Client: My target is a 2OG-Fe(II) oxygenase, with this sequence: MKAPLFEYPTYQYQIKDWEFKKKGLLKRIKEEKFVRTDLQTFETDRQTNKKSYLHYFQDLIKDELWEFVQEAQVTCSMTDVWTVRYQKGDHQTIHNHKSWGFTGILYVEYDPKVHTPTCFVAPWQDPRSDTTSLAYPQNVKEGTIFISPSYTLHFVHPNQVRKHRTIMSFDLLPKLPDHQSVS

The starting nanobody is: QLQLVESGGGLVQAGGSLRLSCTASGFAYYMGWFRQGPGKEREFVASIFYDGGSTNYADSVKGRFTISRDNAKNTLYLQMNSLKSEDTAVYYCAATDAVSVVPFSGPWDYDYWGKGTRVTVSS

This is the structural model for those sequences.
Amino acid sequence: MKAPLFEYPTYQYQIKDWEFKKKGLLKRIKEEKFVRTDLQTFETDRQTNKKSYLHYFQDLIKDELWEFVQEAQVTCSMTDVWTVRYQKGDHQTIHNHKSWGFTGILYVEYDPKVHTPTCFVAPWQDPRSDTTSLAYPQNVKEGTIFISPSYTLHFVHPNQVRKHRTIMSFDLLPKLPDHQSVS
Amino acid sequence: QLQLVESGGGLVQAGGSLRLSCTASGFAYYMGWFRQGPGKEREFVASIFYDGGSTNYADSVKGRFTISRDNAKNTLYLQMNSLKSEDTAVYYCAATDAVSVVPFSGPWDYDYWGKGTRVTVSS
């Protein structure tokens, strides 16, 4: 019988009233300056210091983030939010964000028929093979939020189509790791 | 940067009532009121979660003060009834980006602060 020892903490939510919220969100994203850096194969506003839409974004996802806090039993704050756009041929190389905390992804412009969700790398070797396991969030569509530990390695496959792929990423920093560790 | 602007302070007789307002430039999960009396440190008065119903009060104001919020207007309120001279203080609106199942009551939990509105309770 299977006897799981621990569980990798990933969370997935679907934004309610997405079509209405998408319109407001896209309007705010258009106010930001997007750049393409020499080493990156996507457009982003991450280099802009303070995003004008941080509190707007928090309001937009407030119920889903509250559900996350209850399920994960954490105290956290959103320390950063940024937008990434993938045109045809654009991709993102393997990376992670931080040694602790959580990173979320909201799929803003995304077509599951032609786009691939973010690919995650298992943080352990598959004992059944000589390869590392890859996983994809299931049932991703526009308005999906996926939250995973910030140290999880991930990447984005090249966008094969002219229909652009837009996501927003955000970092959640835990306030306190443990009451016994506080001093 | 979340901006907080208080209003509604003034002079009121003991036993009277006053309603403070605080307009925020955007959303926050927790908002609260603090106050600083003459020669005293800033102290917690009340806090409210974004659901509008999860509230916390300092013992000194329980039953007399009511915190509320209007999320459509990003506005926080403090209804102060049965005012006493010890309620004389500068009242500060506060907000935080943090979200937790545990309510916040310390000033170190709040990231954003208004400039304050003065309340004077005369005998």

Where does it sit?

Consultant: Numbering each chain sequentially, it covers a helical stretch of the target from H55 to Q70, and the adjoining loop and strand around T75 and C76. All the structures and outcomes here are computed rather than measured, so real binding may differ.

Client: The first variant has F to S at position 27. What does that do?

Consultant: Binder F27 lies against target Q58, D59 and K62. Predicted affinity is far lower with serine, so the starting design stays. No reliable pose emerges, probably because serine is too small to cover that part of the helix.

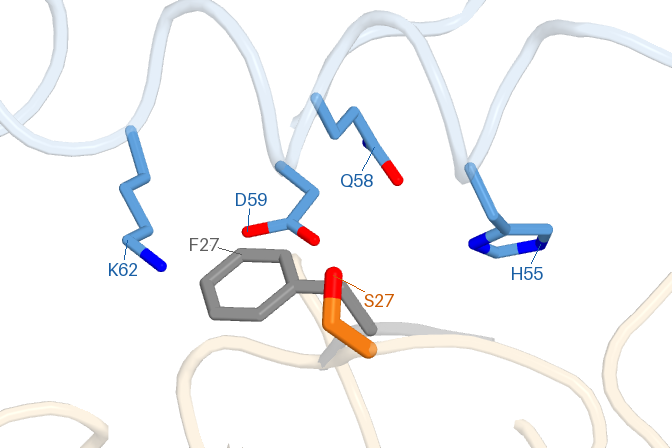
F to S at position 27, overlaid on the earlier pose, with the old side chain gray, the new one orange and target H55, Q58, D59 and K62 blue. Only one of the repeated predictions is pictured each time, with dashes for its possible hydrogen bonds; some don't hold up in repeat predictions, and the text doesn't count them.

Client: What about Y to F at position 29, Y to L at position 50 and D to I at position 97?

Consultant: Binder Y29 hydrogen-bonds to the backbone of target K62, Y50 bonds to target D63 and rests on K62 and W66, and D97 only grazes the site. The modelled interaction gets much weaker. The nanobody's placement becomes uncertain; losing both tyrosine hydroxyls may contribute, but the replacements cannot be judged separately.

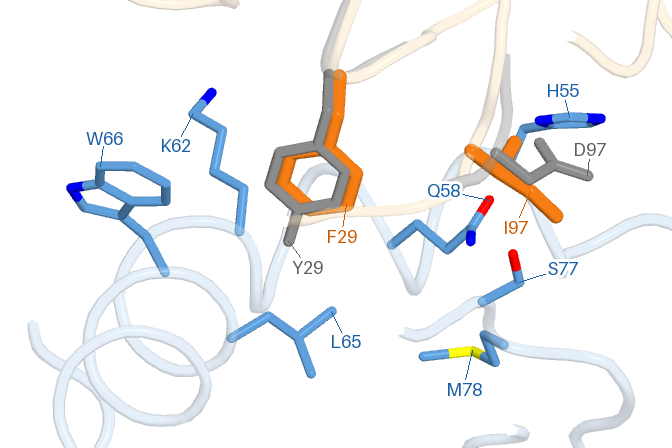
Y to F at position 29 and D to I at position 97, near target H55, K62 and L65.

Client: And Y to W at position 29 with A to L at position 98?

Consultant: Besides its hydrogen bond, binder Y29 touches target K62 and L65, while A98 hardly reaches target C76 and S77. This pair is predicted to strengthen binding and becomes the best design so far. W29 keeps that packing and hydrogen-bonds to target Q58, and L98 reaches target C76 and K175, though binder Y112 loses its packing on target H55. Either larger side chain may help by burying more surface.

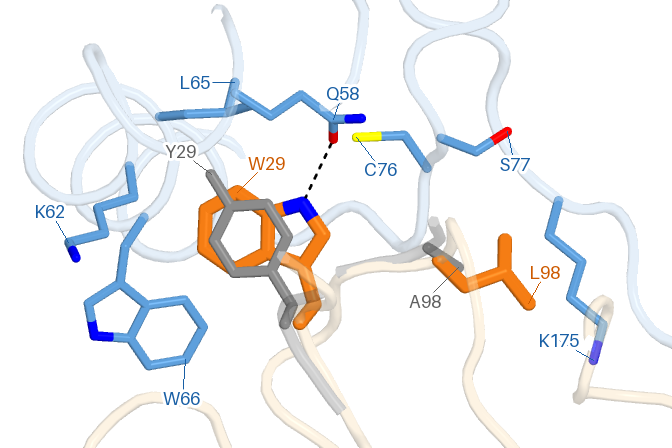
Y to W at position 29 and A to L at position 98, near target Q58, K62, C76 and K175.

Client: From there, D to E at position 97 and V to Y at position 99?

Consultant: Binder D97 now hydrogen-bonds to target H55. V99 nestles against target W66, V69 and C76, pairing its backbone with that of C76. The variant ranks far lower. It has no dependable pose, perhaps because tyrosine is too bulky to let the backbones meet.

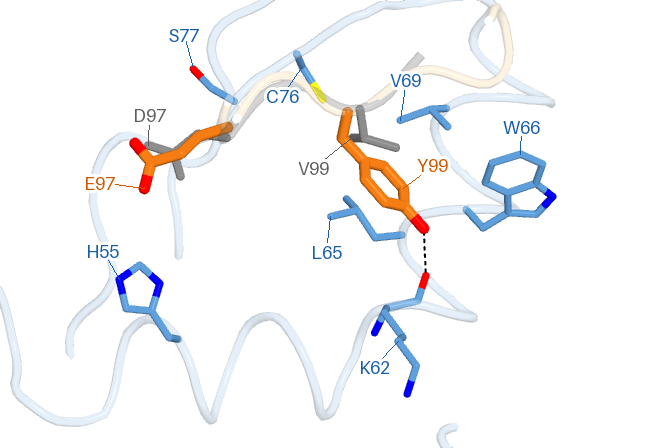
V to Y at position 99 and D to E at position 97, near target H55, W66, V69 and C76.

Client: How about F to L at position 49, Y to F at position 50, V to P at position 99 and S to R at position 100?

Consultant: Binder F49 and Y50 lean on target W66, and Y50, V99 and S100 hydrogen-bond to target D63, C76 and T75 respectively. Predicted affinity is much lower, with no convincing complex. One plausible cause is that proline lacks the amide hydrogen used in backbone pairing; phenylalanine also cannot bond to D63 as tyrosine does.

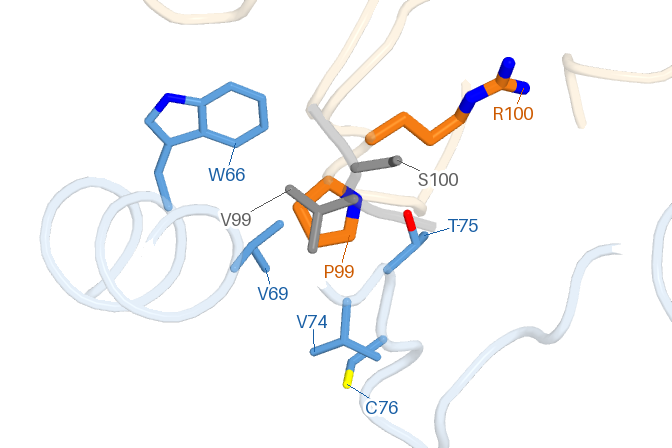
V to P at position 99 and S to R at position 100, near target W66, T75 and C76.

Client: What does V to I at position 99 do alone?

Consultant: Binder V99 has its contacts with target W66, V69 and C76. The replacement is predicted to weaken binding, so valine stays. I99 keeps the backbone bond but trades target W66 for L65, and binder L98 loses its hold on C76. The extra carbon may nudge the loop out of place in this setting.

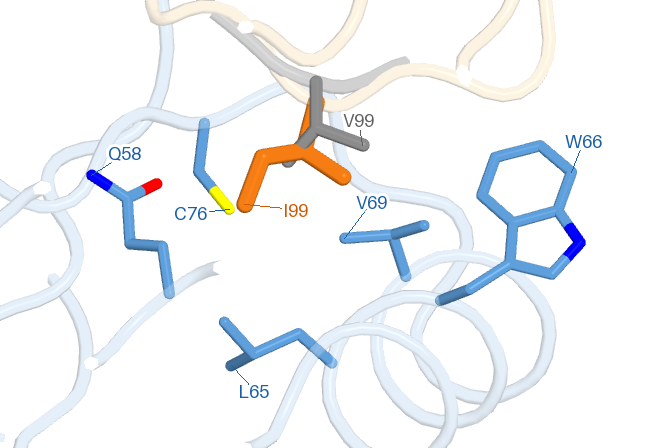
V to I at position 99, among target L65, W66, V69 and C76.

Client: And F to I at position 27, Y to F at position 50 and D to N at position 109?

Consultant: Binder F27 covers the target helix, Y50 bonds to target D63, and D109 forms a salt bridge with target K175. This ranks far below the best design so far. No clear pose results, possibly because a ring, a hydroxyl and a charge disappear together.

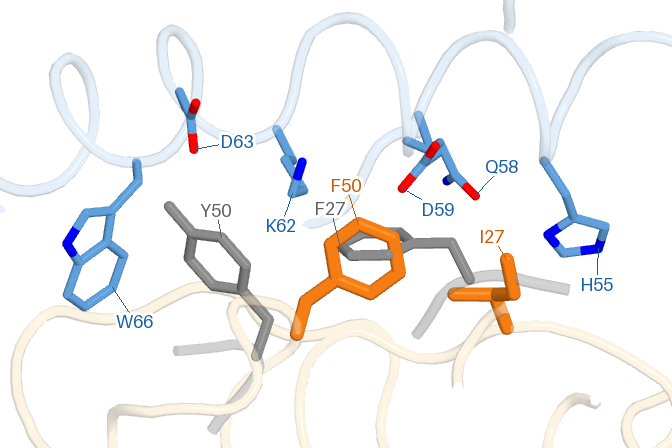
Y to F at position 50 and F to I at position 27, near target Q58, K62, D63 and W66.

Client: What of Y to P at position 50, D to N at position 97 and Y to P at position 112?

Consultant: Binder Y50 engages target K62, D63 and W66; D97 bonds to target H55, which binder Y112 just brushes. The modelled interaction becomes far weaker, and the pose is unresolved. The prolines may distort the nanobody's backbone as well as removing aromatic rings.

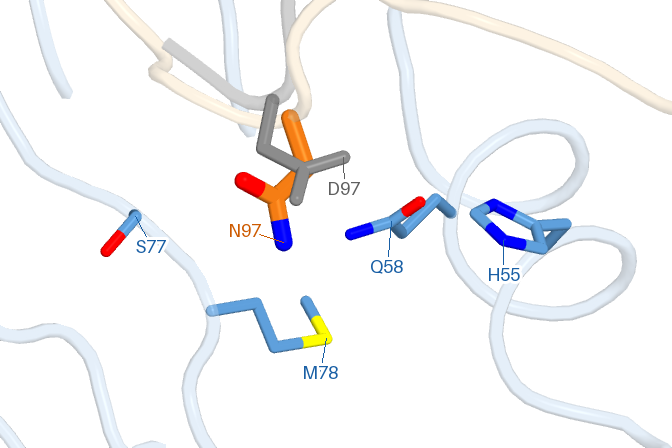
D to N at position 97, beside target H55, Q58 and S77.

Client: Then D to N at position 51, V to I at position 99 and V to L at position 101?

Consultant: Binder D51 has no lasting contact, V99 sits as before, and V101 touches target W66 and Q70. Predicted affinity is higher, and all three replacements carry forward. N51 skims target W66, and I99 meets target L65, V69 and C76. L101 lies against target V69, Q73 and V74 and makes a backbone hydrogen bond to T75, while binder S100 and F104 let go of T75. Since I99 alone ranks lower, its partners probably make the difference, perhaps through leucine's reach into the target loop.

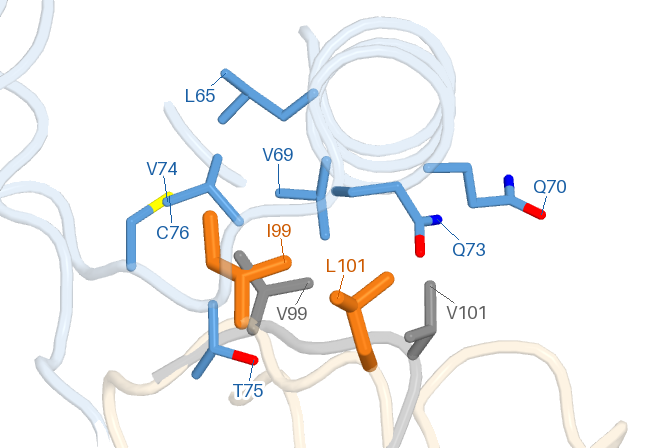
V to I at position 99 and V to L at position 101, near target V69, Q73, V74 and T75.

Client: What happens with W to Q at position 29?

Consultant: Binder W29 bonds to target Q58 and covers K62 and L65. Glutamine is predicted to weaken binding greatly. It makes no stable contact, and binder Y50 and L98 lose their packing on target W66 and K175 respectively, although binder S100 regains its bond to target T75. The large ring seems to steady the surrounding interface too.

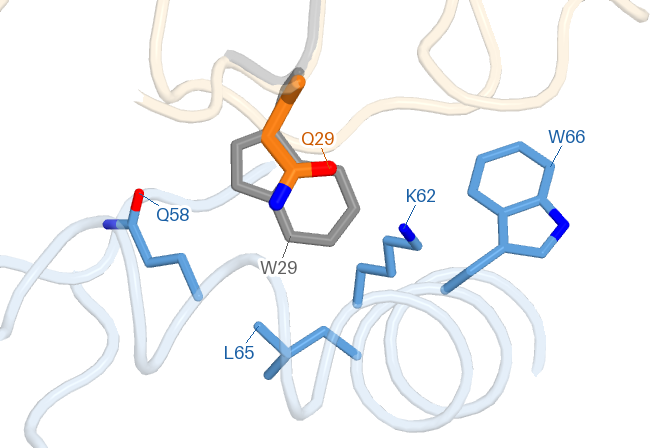
W to Q at position 29, facing target Q58, K62, L65 and W66.

Client: And D to H at position 97, L to E at position 98 and I to N at position 99?

Consultant: Binder D97 bonds to target H55, L98 touches target T75, C76 and K175, and I99 touches target L65, V69 and C76. The variant ranks much lower and lacks a trustworthy pose. Burying polar groups against this largely nonpolar patch is probably costly, even with K175 nearby.

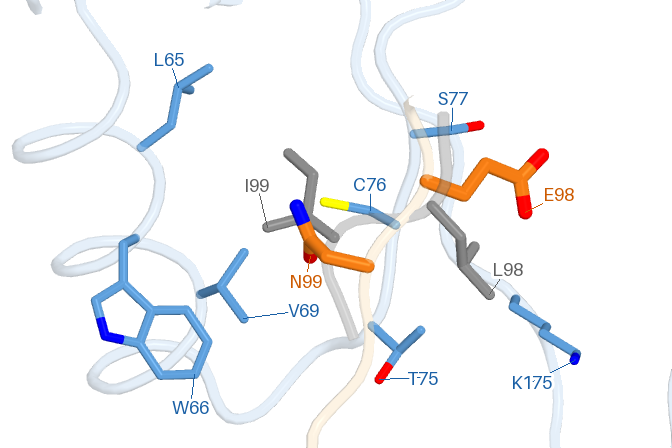
I to N at position 99 and L to E at position 98, overlaid on the earlier pose near target L65, V69, C76 and K175.

Client: How about Y to L at position 50 with L to K at position 98?

Consultant: Binder Y50 holds target K62, D63 and W66, and L98 rests against target T75, C76 and K175. Here predicted affinity is far lower, with no settled placement. Lysine may repel K175, and leucine cannot supply the hydrogen bond to D63.

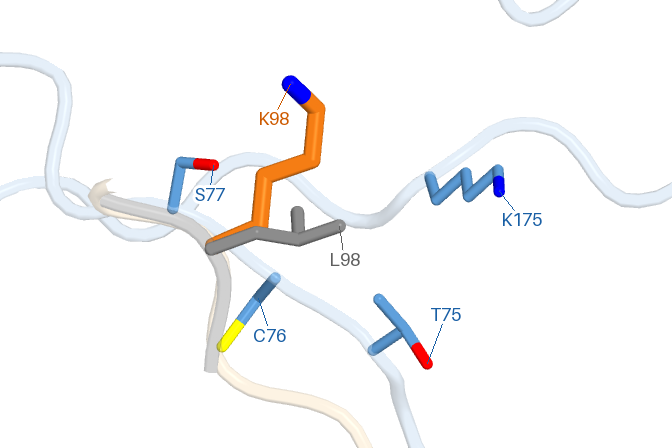
L to K at position 98, near target T75, C76 and K175.

Client: What about Y to R at position 30?

Consultant: Binder Y30 makes no consistent contact with the target. The modelled interaction gets stronger, making this the best design so far. R30 makes none either, though binder L101 gains a contact with target Q70. The effect may be indirect; the contacts do not really explain it.

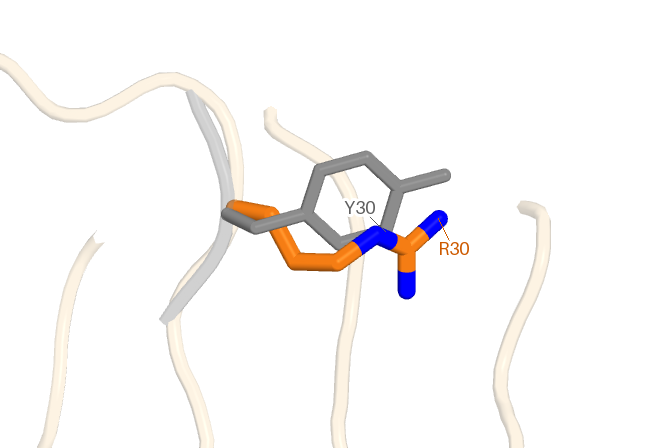
Y to R at position 30, with no target residue close enough to draw.

Client: And D to N at position 97, S to V at position 105, G to P at position 106 and W to F at position 108?

Consultant: Binder D97 now only grazes target H55, C76 and S77, and the others have no regular contact. This variant ranks higher, and all four replacements are kept. The new residues touch no more than the old ones, but binder L98 gains target T75 and I99 gains target W66, while L101 leaves target W66 and Q70. The binder loop may be reshaped or stiffened, though no single replacement can take the credit.

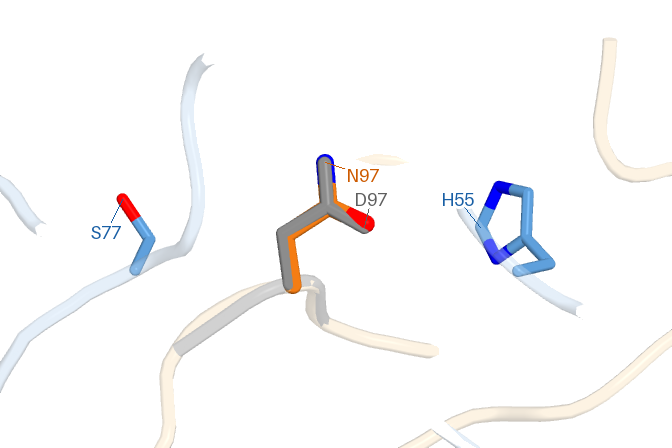
D to N at position 97, beside target H55 and S77.

Client: What of L to W at position 98, S to R at position 100 and D to N at position 109?

Consultant: Binder L98 touches target T75, C76 and K175, S100 skims target W66 and T75, and D109 pairs with the charge of target K175. Together these are predicted to weaken binding sharply. Yet W98 spreads over target C76, S77, P174 and K175, R100 meets T75, and N109 hydrogen-bonds to K175. Losing the salt bridge, along with binder W29's packing on target Q58, may outweigh those contacts.

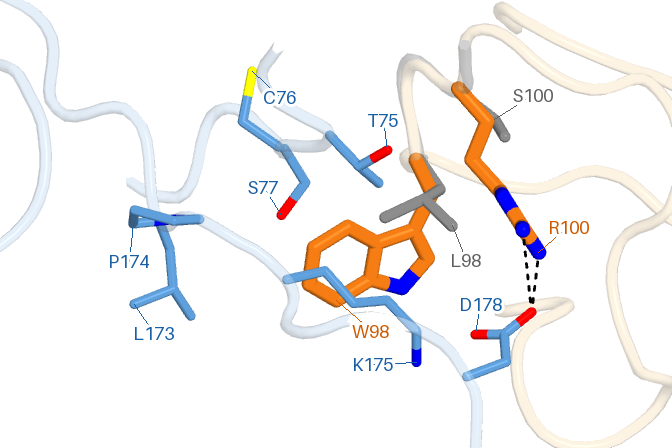
L to W at position 98 and S to R at position 100, near target T75, C76, P174 and K175.

Client: And F to Q at position 27, W to Y at position 29, Y to W at position 50 and I to M at position 99?

Consultant: Binder F27, W29 and Y50 surround target K62, and I99 sits among target L65, W66, V69 and C76. The modelled interaction is much weaker, and no credible pose appears. Altering so much of the helix-facing surface probably spoils the fit.

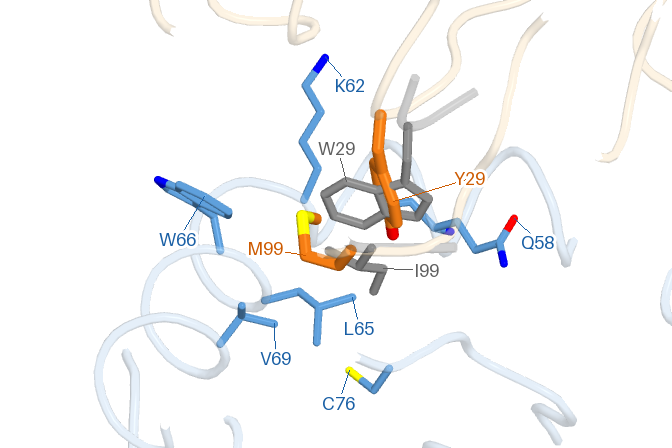
I to M at position 99 and W to Y at position 29, near target K62, L65, W66 and V69.

Client: How about F to Y at position 27, W to L at position 29, L to F at position 101 and Y to L at position 112?

Consultant: Binder F27 and W29 cover target Q58 and K62, L101 lies on target V69, Q73 and V74, and Y112 touches target H55. The variant ranks far lower, with its placement in doubt. Loss of the ring at position 29 is a reasonable suspect, given the glutamine result.

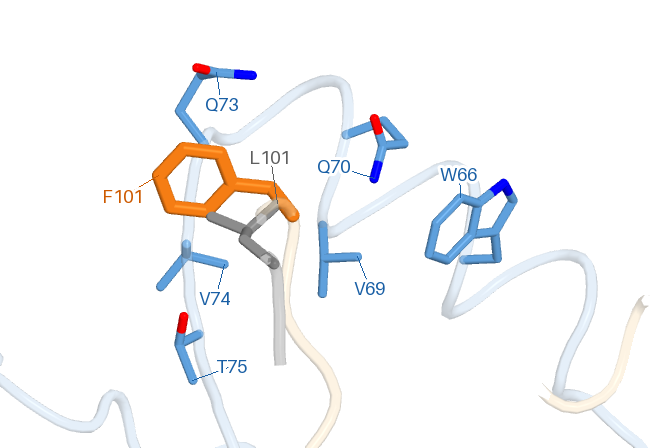
L to F at position 101, near target V69, Q73, V74 and T75.

Client: Which design is best overall?

Consultant: The one that carries W29, R30, N51, N97, L98, I99, L101, V105, P106 and F108. It ranks far higher than the start, and its interface is predicted with confidence. Its sequence is: QLQLVESGGGLVQAGGSLRLSCTASGFAWRMGWFRQGPGKEREFVASIFYNGGSTNYADSVKGRFTISRDNAKNTLYLQMNSLKSEDTAVYYCAATNLISLVPFVPPFDYDYWGKGTRVTVSS

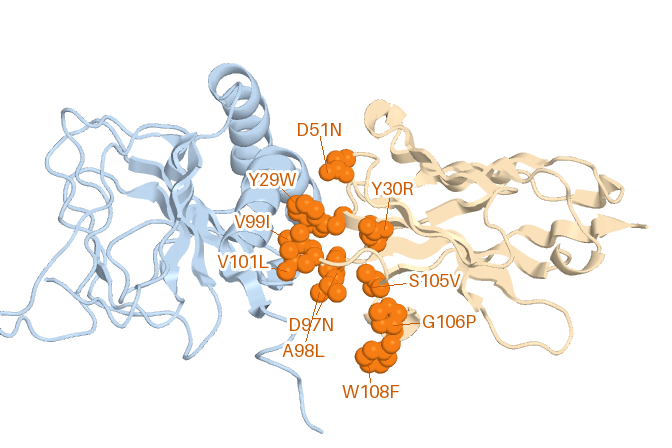
The whole final complex, with the target pale blue, the binder pale orange and side chains that differ from the start as orange spheres.

Client: So what does this target want from a binder?

Consultant: The predictions favor aromatic rings along the helix: binder F27, W29 and Y50 around target K62, with hydrogen bonds from W29 to target Q58 and from Y50 to target D63. Binder F49 adds cover for target W66, and binder L2 and Y112 for target H55. They also favor medium-sized aliphatic side chains at binder positions 98, 99 and 101, backbone bonds to target T75 and C76, and an acidic residue at 109 facing target K175. Residues away from the interface, such as binder R30, can matter too.

The clearest thing to avoid is trading the ring at 27 or 29 for a smaller polar side chain. Variants that replace Y50, put charge or a large ring at 98, put polarity, a ring or proline at 99, or neutralize D109 also rank far lower, but that evidence comes only from combined replacements.